# A nanobody against a DUF1896 domain-containing protein

The target is a DUF1896 domain-containing protein.

Target sequence: MKSTEKKELSHFRLKLETYLNEHFPEMSGNNPFITARSDEALTAYCDAVAQGFSHPEAESMASEVLYQGLHFSRYDTLVSVLEREFEQELPSPLPERLAPILLKNKAIQSVFAKYDLTDDFEASPEYEHLYTELTGTIVLLIESNHLPTIGGGNDTV

Starting nanobody, numbered sequentially along the chain: EVQLVESGGGLVQPGRSLTLSCAASGFTFSTSTMGWYRQAPGKQRELVAAIRRRTAFNADSVKGRFTISRDNAKNSIYLQMNSLRPEDTALYYCAKTDFSASTYLVLTRKKYWGQGTQVTVSS

This is the structural model for those sequences.
Amino acid sequence: MKSTEKKELSHFRLKLETYLNEHFPEMSGNNPFITARSDEALTAYCDAVAQGFSHPEAESMASEVLYQGLHFSRYDTLVSVLEREFEQELPSPLPERLAPILLKNKAIQSVFAKYDLTDDFEASPEYEHLYTELTGTIVLLIESNHLPTIGGGNDTV
Amino acid sequence: EVQLVESGGGLVQPGRSLTLSCAASGFTFSTSTMGWYRQAPGKQRELVAAIRRRTAFNADSVKGRFTISRDNAKNSIYLQMNSLRPEDTALYYCAKTDFSASTYLVLTRKKYWGQGTQVTVSS
């Protein structure tokens, strides 16, 4: 790998890692995925430059590859539900702290599994059904006393 | 101060419908989480349906048959019960649920209950 390509690979890898940490925390440690996708984006960038596209155009084309299948975020959706439907009970930053725990909850996972979560899912009419069902599932977890607490970093006591 | 008064229970034949009502007072109704619970003899009290703001949810056992609704002008919730079965026989309670979280996400839940209204489904 050329020195220039190592620099560009590091660029795409950093962009993807930053994006996953912010929107897909459940994937942030998936190094095989991060490596494969960063390589694909680098290939798309280099091919575009070789075809005579400008660097901004090549960057845009590479970014499209880099983020493919990553435009709908289950994490962001849960944070939105918690912020909007439970704002009195869960002031910031509690939604961001609770959402990762909910991503691991079987009832919440079952709700997401009912839908084909494509990159354009948020624009579909089914998004409102998902949003409502997530809200209801969180209420039911509260009603049944099955909502886990944040205690992972403080297992002692 | 919180008062919940259920009404509309009775004896009905299987397959028929019934509407329960719950009149609420002593709290801000429109933002409260409200629900219907039921307790059959010898069983634990179980959630039937809940409503928070605009969002309604049902327990799996009654999904497709029961519908909870809210009328903020009348400070009331309702339970429309269709396709009733003998196993729906129970004392039905209206409930208000308060919920809060600490900075460590320790969740505190408090419930307020009505006196209940009896629903009996028998042939």

Every structure and change in binding described here is a prediction, not a measurement.

## The surface around target F86

Problem: Binder R52, in CDR2, hydrogen-bonds to the backbone of target E85, rests against F86 and V139, and forms a salt bridge with E89. Does R52Y leave binding intact?

Solution: No, it severely impairs predicted binding. The variant has no reliable modelled placement, so contacts cannot explain the loss, though a bulky tyrosine may fit poorly here. The starting design remains the reference, the best design so far.

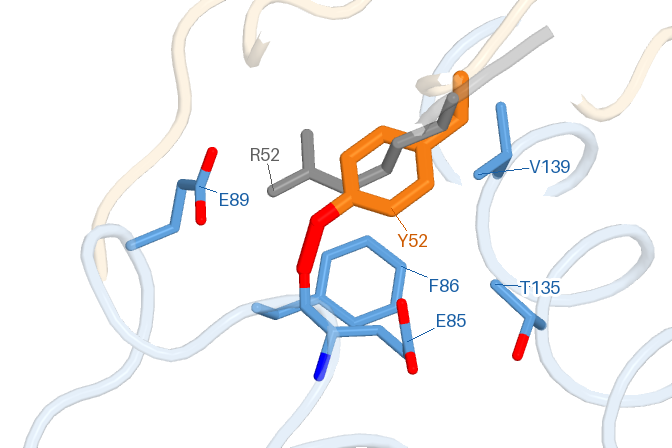
R52Y, with the old side chain in gray, the new one in orange, and target E85, F86, E89 and V139 in blue. The close-ups each come from a single predicted structure, whose polar contacts are dashed; the text goes by what most predictions agree on, which may be fewer bonds.

Problem: Binder F99, in CDR3, lies against target F86, E89, L90 and I142. Does F99K strengthen binding?

Solution: No, predicted binding gets far weaker, and the reference stands. No dependable bound arrangement emerges. Lysine probably fails because it replaces a flat, nonpolar ring with a charge in a largely hydrophobic patch.

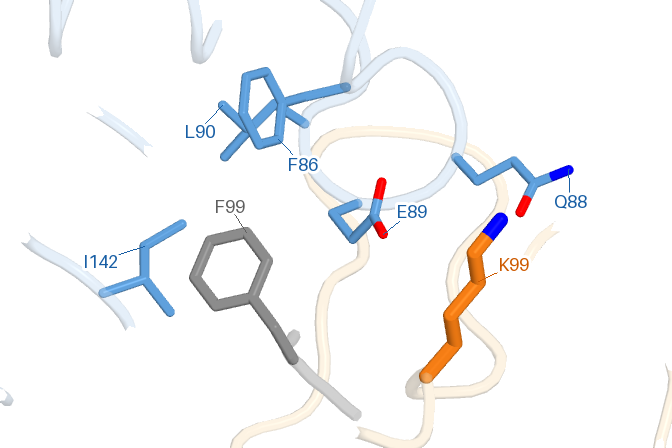
F99K, laid onto the earlier design's pose, with target F86, E89, L90 and I142.

Problem: R52H puts histidine in place of the arginine that meets target E85, F86, V139 and E89. How would you characterise its effect?

Solution: Favourable: predicted binding improves, and this variant becomes the reference. H52 keeps the backbone hydrogen bond and the packing but drops the salt bridge. Binder R53 also loses its salt bridge to target E87 and gains a bond to the E85 backbone. A compact ring may suit this site better than either a long arginine or a larger tyrosine.

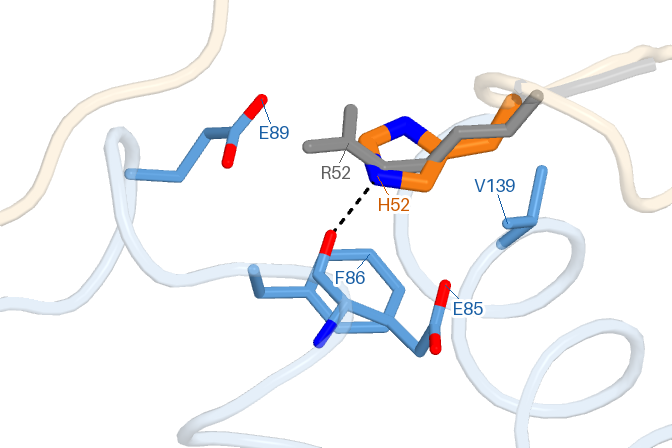
R52H beside target E85, F86, E89 and V139.

## Along target V139, I142 and E143

Problem: Binder R109 hydrogen-bonds to the backbone of target I142 and E143 and touches N145. What is the verdict on R109L?

Solution: Neutral in the prediction, so the reference keeps R109. Leucine leans on target I142, and its backbone bonds to that of N154. These contacts may offset the hydrogen bonds it gives up.

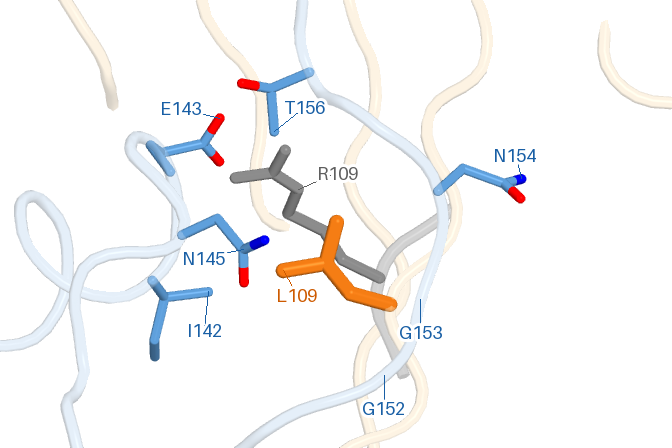
R109L with target I142, E143, N145 and N154.

Problem: Binder A50 only grazes target V139 and E143, while binder T108 makes no lasting contact. Do A50N and T108Q together leave binding intact?

Solution: No, they impair predicted binding, and neither is kept. N50 merely brushes the target, and Q108 still has no steady partner. Binder T31 gains contact with target Q88, while binder L47 loses its contact with target E143. Asparagine might disturb the neighbouring packing, but the two swaps cannot be judged separately.

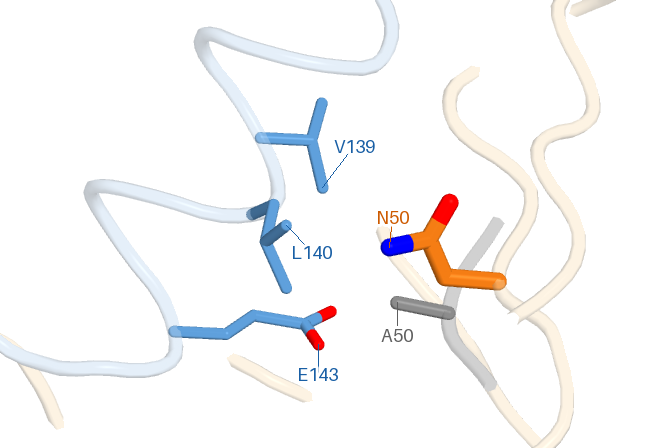
A50N near target V139, L140 and E143.

Problem: Binder T97 sits against target E143 and hydrogen-bonds to it. Does T97I strengthen binding?

Solution: Yes, it is predicted to, and this variant is the new reference. I97 itself hardly reaches target E143, but binder Y37 and R109 now press against that glutamate. Binder F99 gains contact with target F86 while losing L90. The benefit is probably indirect, with a branched nonpolar side chain helping its neighbours settle.

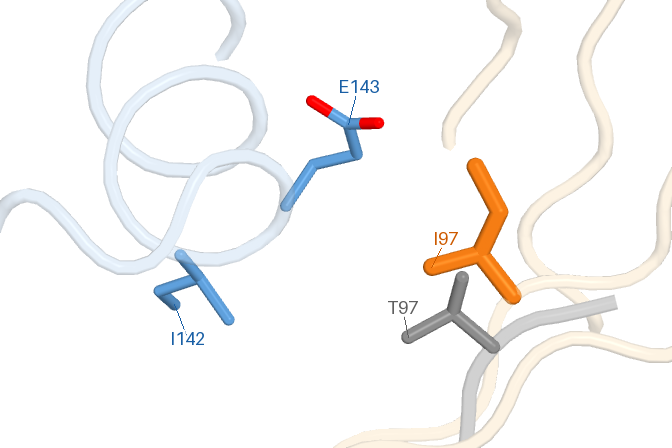
T97I beside target I142 and E143.

Problem: Binder H52 contacts target E85, F86 and V139, and binder K111 lies against target E143 in a salt bridge. How would you characterise H52R combined with K111Y?

Solution: Unfavourable: predicted binding suffers, and the reference is unchanged. R52 regains the salt bridge to target E89, Y111 offers E143 a hydrogen bond in place of a charge pair, and binder R109 loses its bond to the target I142 backbone. Either swap could be responsible.

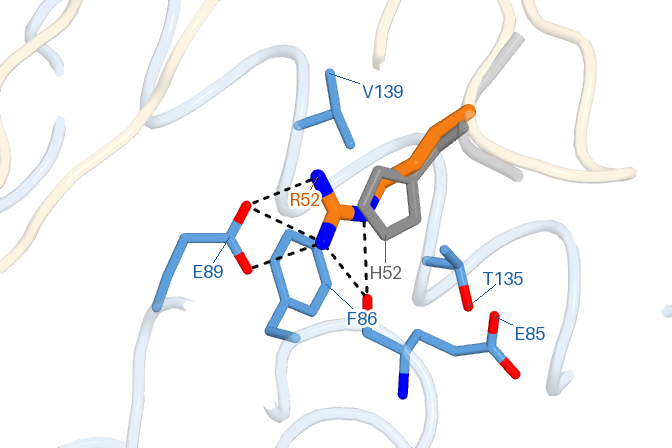
H52R with target E85, F86, E89 and V139.

Problem: Binder I97 skims target E143. Binder R109 bonds to the backbone of target I142 and rests on I142, E143 and N145. What is the verdict on I97Y with R109S?

Solution: Detrimental to predicted binding, so both are dropped. Y97 reaches target V139 and E143, and S109 still bonds to the target backbone, but binder F99 loses contact with target F86. The larger ring may crowd F99, although losing the arginine could also matter.

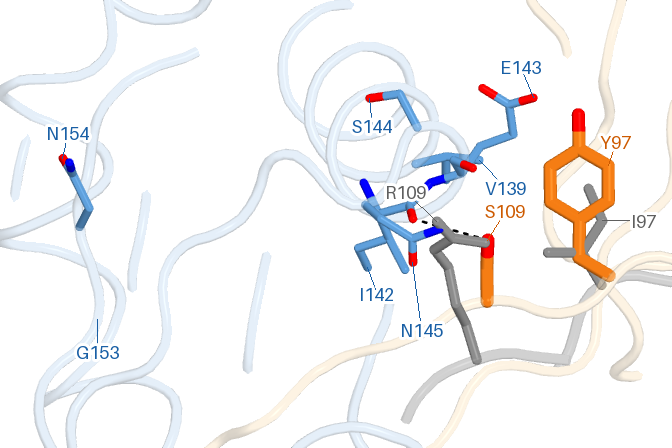
I97Y and R109S among target V139, I142, E143 and N145.

## Where CDR2 and CDR3 meet the target helices

Problem: In the reference, binder R53 forms a salt bridge with target E89, and binder F57 covers target G136, V139 and L140. Do R53W and F57Y leave binding intact?

Solution: No, they greatly impair predicted binding and are discarded. W53 has only glancing contact with target R84 and E85, and Y57 retains just L140. The lost charge pair and a hydroxyl added near a nonpolar surface are both plausible causes.

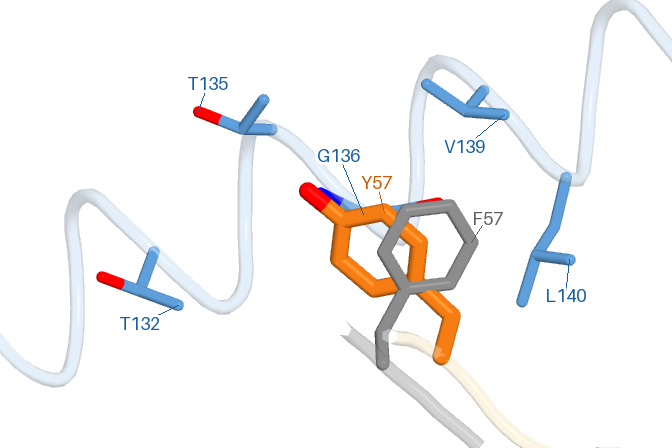
F57Y beside target G136, V139 and L140.

Problem: Binder L105 nestles among target L94, R97, L98 and I150. Does L105Y strengthen binding?

Solution: No, predicted binding stays about the same, and leucine remains. Y105 only brushes target L94, and binder T103 loses its backbone bond to target R97. New contacts from binder V106, R109 and K111 to the target's C-terminal tail may compensate.

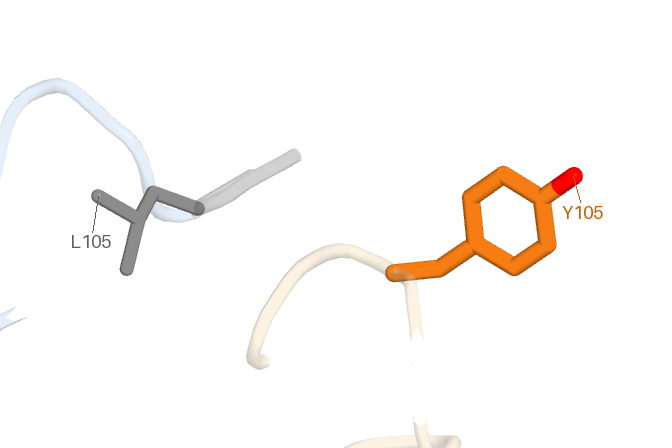
L105Y, with the old binder laid onto the new pose.

Problem: Binder H52 bonds to the target E85 backbone and lies against F86 and V139. How would you characterise H52R on its own?

Solution: Unfavourable: modelled binding suffers, so histidine stays. Arginine keeps those contacts and adds the salt bridge to target E89, while binder L105 loses touch with target I150. The charge pair apparently does not repay the cost of accommodating a long, flexible chain. This swap could also account for the earlier loss alongside K111Y, leaving the effect of that tyrosine unknown.

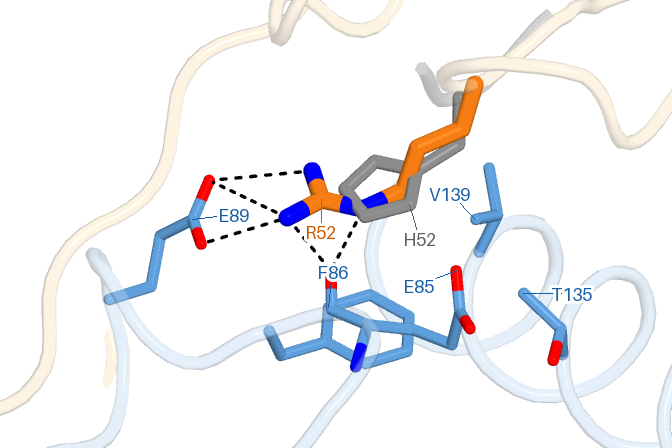
H52R among target E85, F86, E89 and V139.

Problem: Binder F57 rests on target G136, V139 and L140, and the backbone of binder T103 bonds to target R97. What is the verdict on F57S with T103L?

Solution: Beneficial to predicted binding, and both swaps enter the reference. S57 still touches target G136 and L140 but gives up V139. L103 keeps the backbone bond and adds packing against target P93. A smaller residue against the helix or the added nonpolar contact might help, but this variant cannot distinguish them.

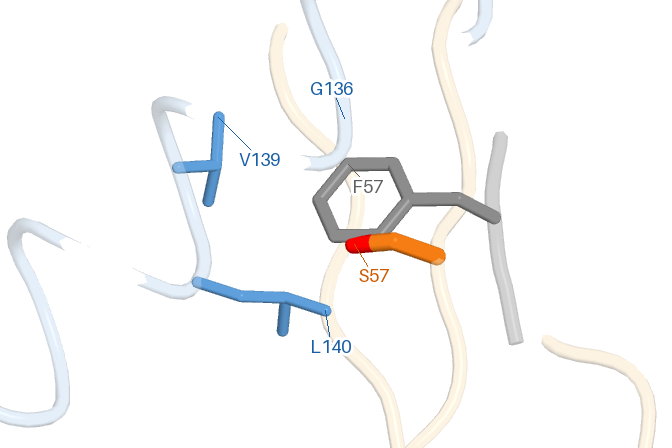
F57S with target G136, V139 and L140.

Problem: Binder L103 touches target P93 and bonds through its backbone to R97. Does L103D leave binding intact?

Solution: Yes, predicted binding is essentially untouched, and the reference keeps leucine. D103 holds no stable contact, while binder L107 shifts from target I142 to L147. The contacts of position 103 therefore seem dispensable. That hints at a role for F57S in the preceding gain without proving it.

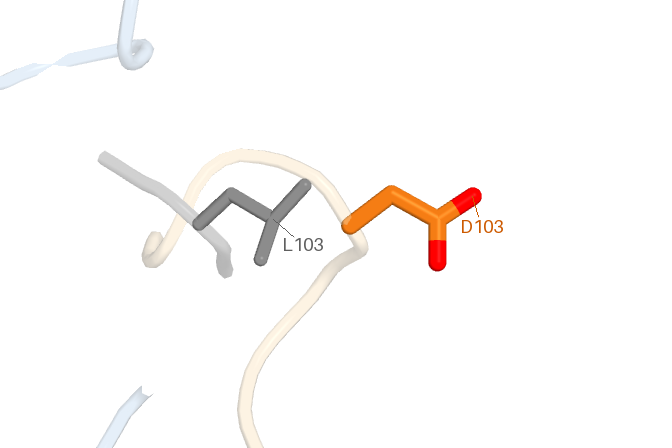
L103D, with the old binder laid onto the new pose.

## Near target Q88, E89 and L140

Problem: Binder S100 makes only faint contact with target E89. Does S100Y strengthen binding?

Solution: No, computed binding stays about the same, and the swap is not kept. Tyrosine scarcely engages E89 either, so its bulk probably goes unused. Binder A101 gains a backbone bond to target E89, and binder L105 reaches target L94, without evident benefit.

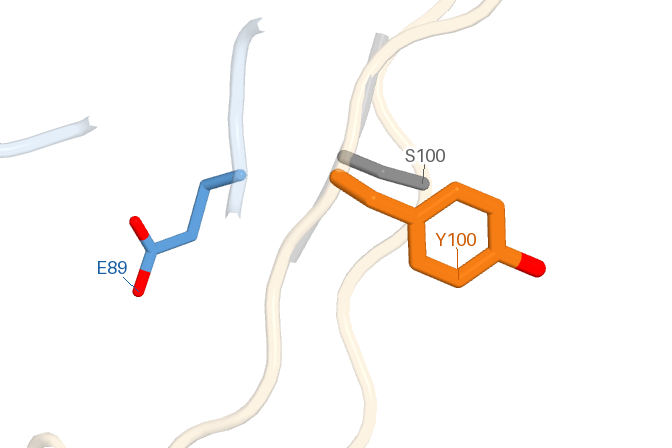
S100Y near target E89.

Problem: Binder T31, in CDR1, hydrogen-bonds to target Q88, and binder S57 touches target G136 and L140. How would you characterise T31I with S57T?

Solution: Neutral: predicted binding is practically unaltered, and the reference stands. I31 loses the hydrogen bond and just skims target Q88 and E89, while T57 preserves serine's contacts. The lost bond may be worth little, unless the swaps offset each other.

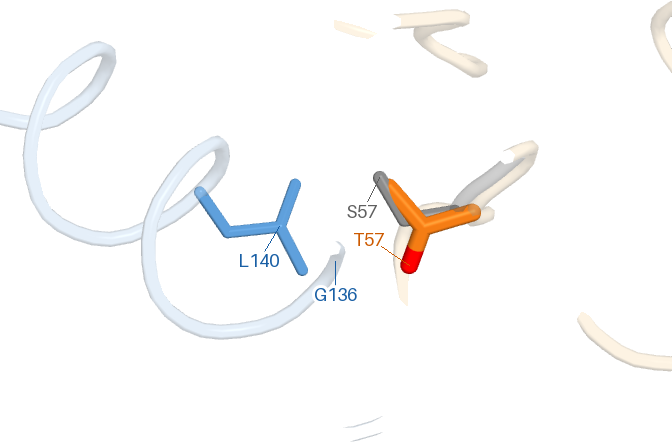
S57T beside target G136 and L140.

## The interface as a whole

The best design overall carries R52H, F57S, T97I and T103L. Its predicted binding is far better than that of the start, and its interface is modelled with moderate confidence.

Final sequence: EVQLVESGGGLVQPGRSLTLSCAASGFTFSTSTMGWYRQAPGKQRELVAAIHRRTASNADSVKGRFTISRDNAKNSIYLQMNSLRPEDTALYYCAKIDFSASLYLVLTRKKYWGQGTQVTVSS

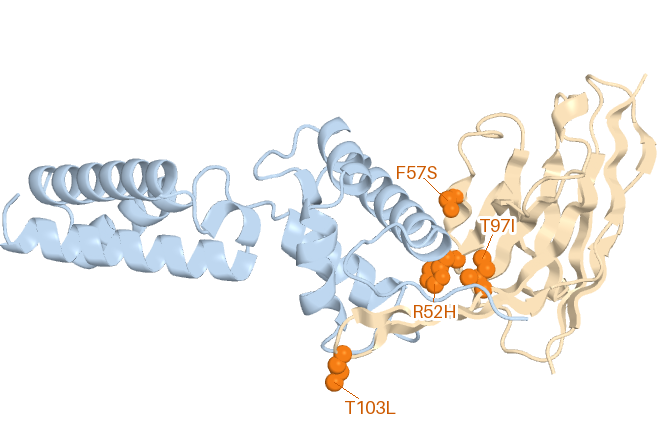
The final complex, with the target in pale blue, the binder in pale orange, and the side chains changed by R52H, F57S, T97I and T103L as orange spheres.

Around target F86, V139 and I142, the predictions favour well-fitted rings: phenylalanine at binder position 99 and histidine at 52, which also bonds to the target E85 backbone. Binder R53 adds hydrogen bonds to the backbone of target R84 and E85. Against target G136 and L140, a small serine or threonine at binder position 57 is enough.

Target E143 is met by a hydrogen bond from binder Y37, packing from L47 and R109, and a positive charge from K111. Beside these, the predictions prefer isoleucine to threonine at binder position 97. Binder L107 through K111 also engage the target's tail. Binder positions 100, 103, 105 and 109 look more forgiving, since each accepts a quite different side chain.

The predictions argue against lysine at 99 and against tyrosine or arginine at 52. They also disfavour A50N with T108Q, I97Y with R109S, and especially R53W with F57Y, each tested only as a pair. On this target, the fit of a side chain among its neighbours appears to count for more than an extra salt bridge or hydrogen bond.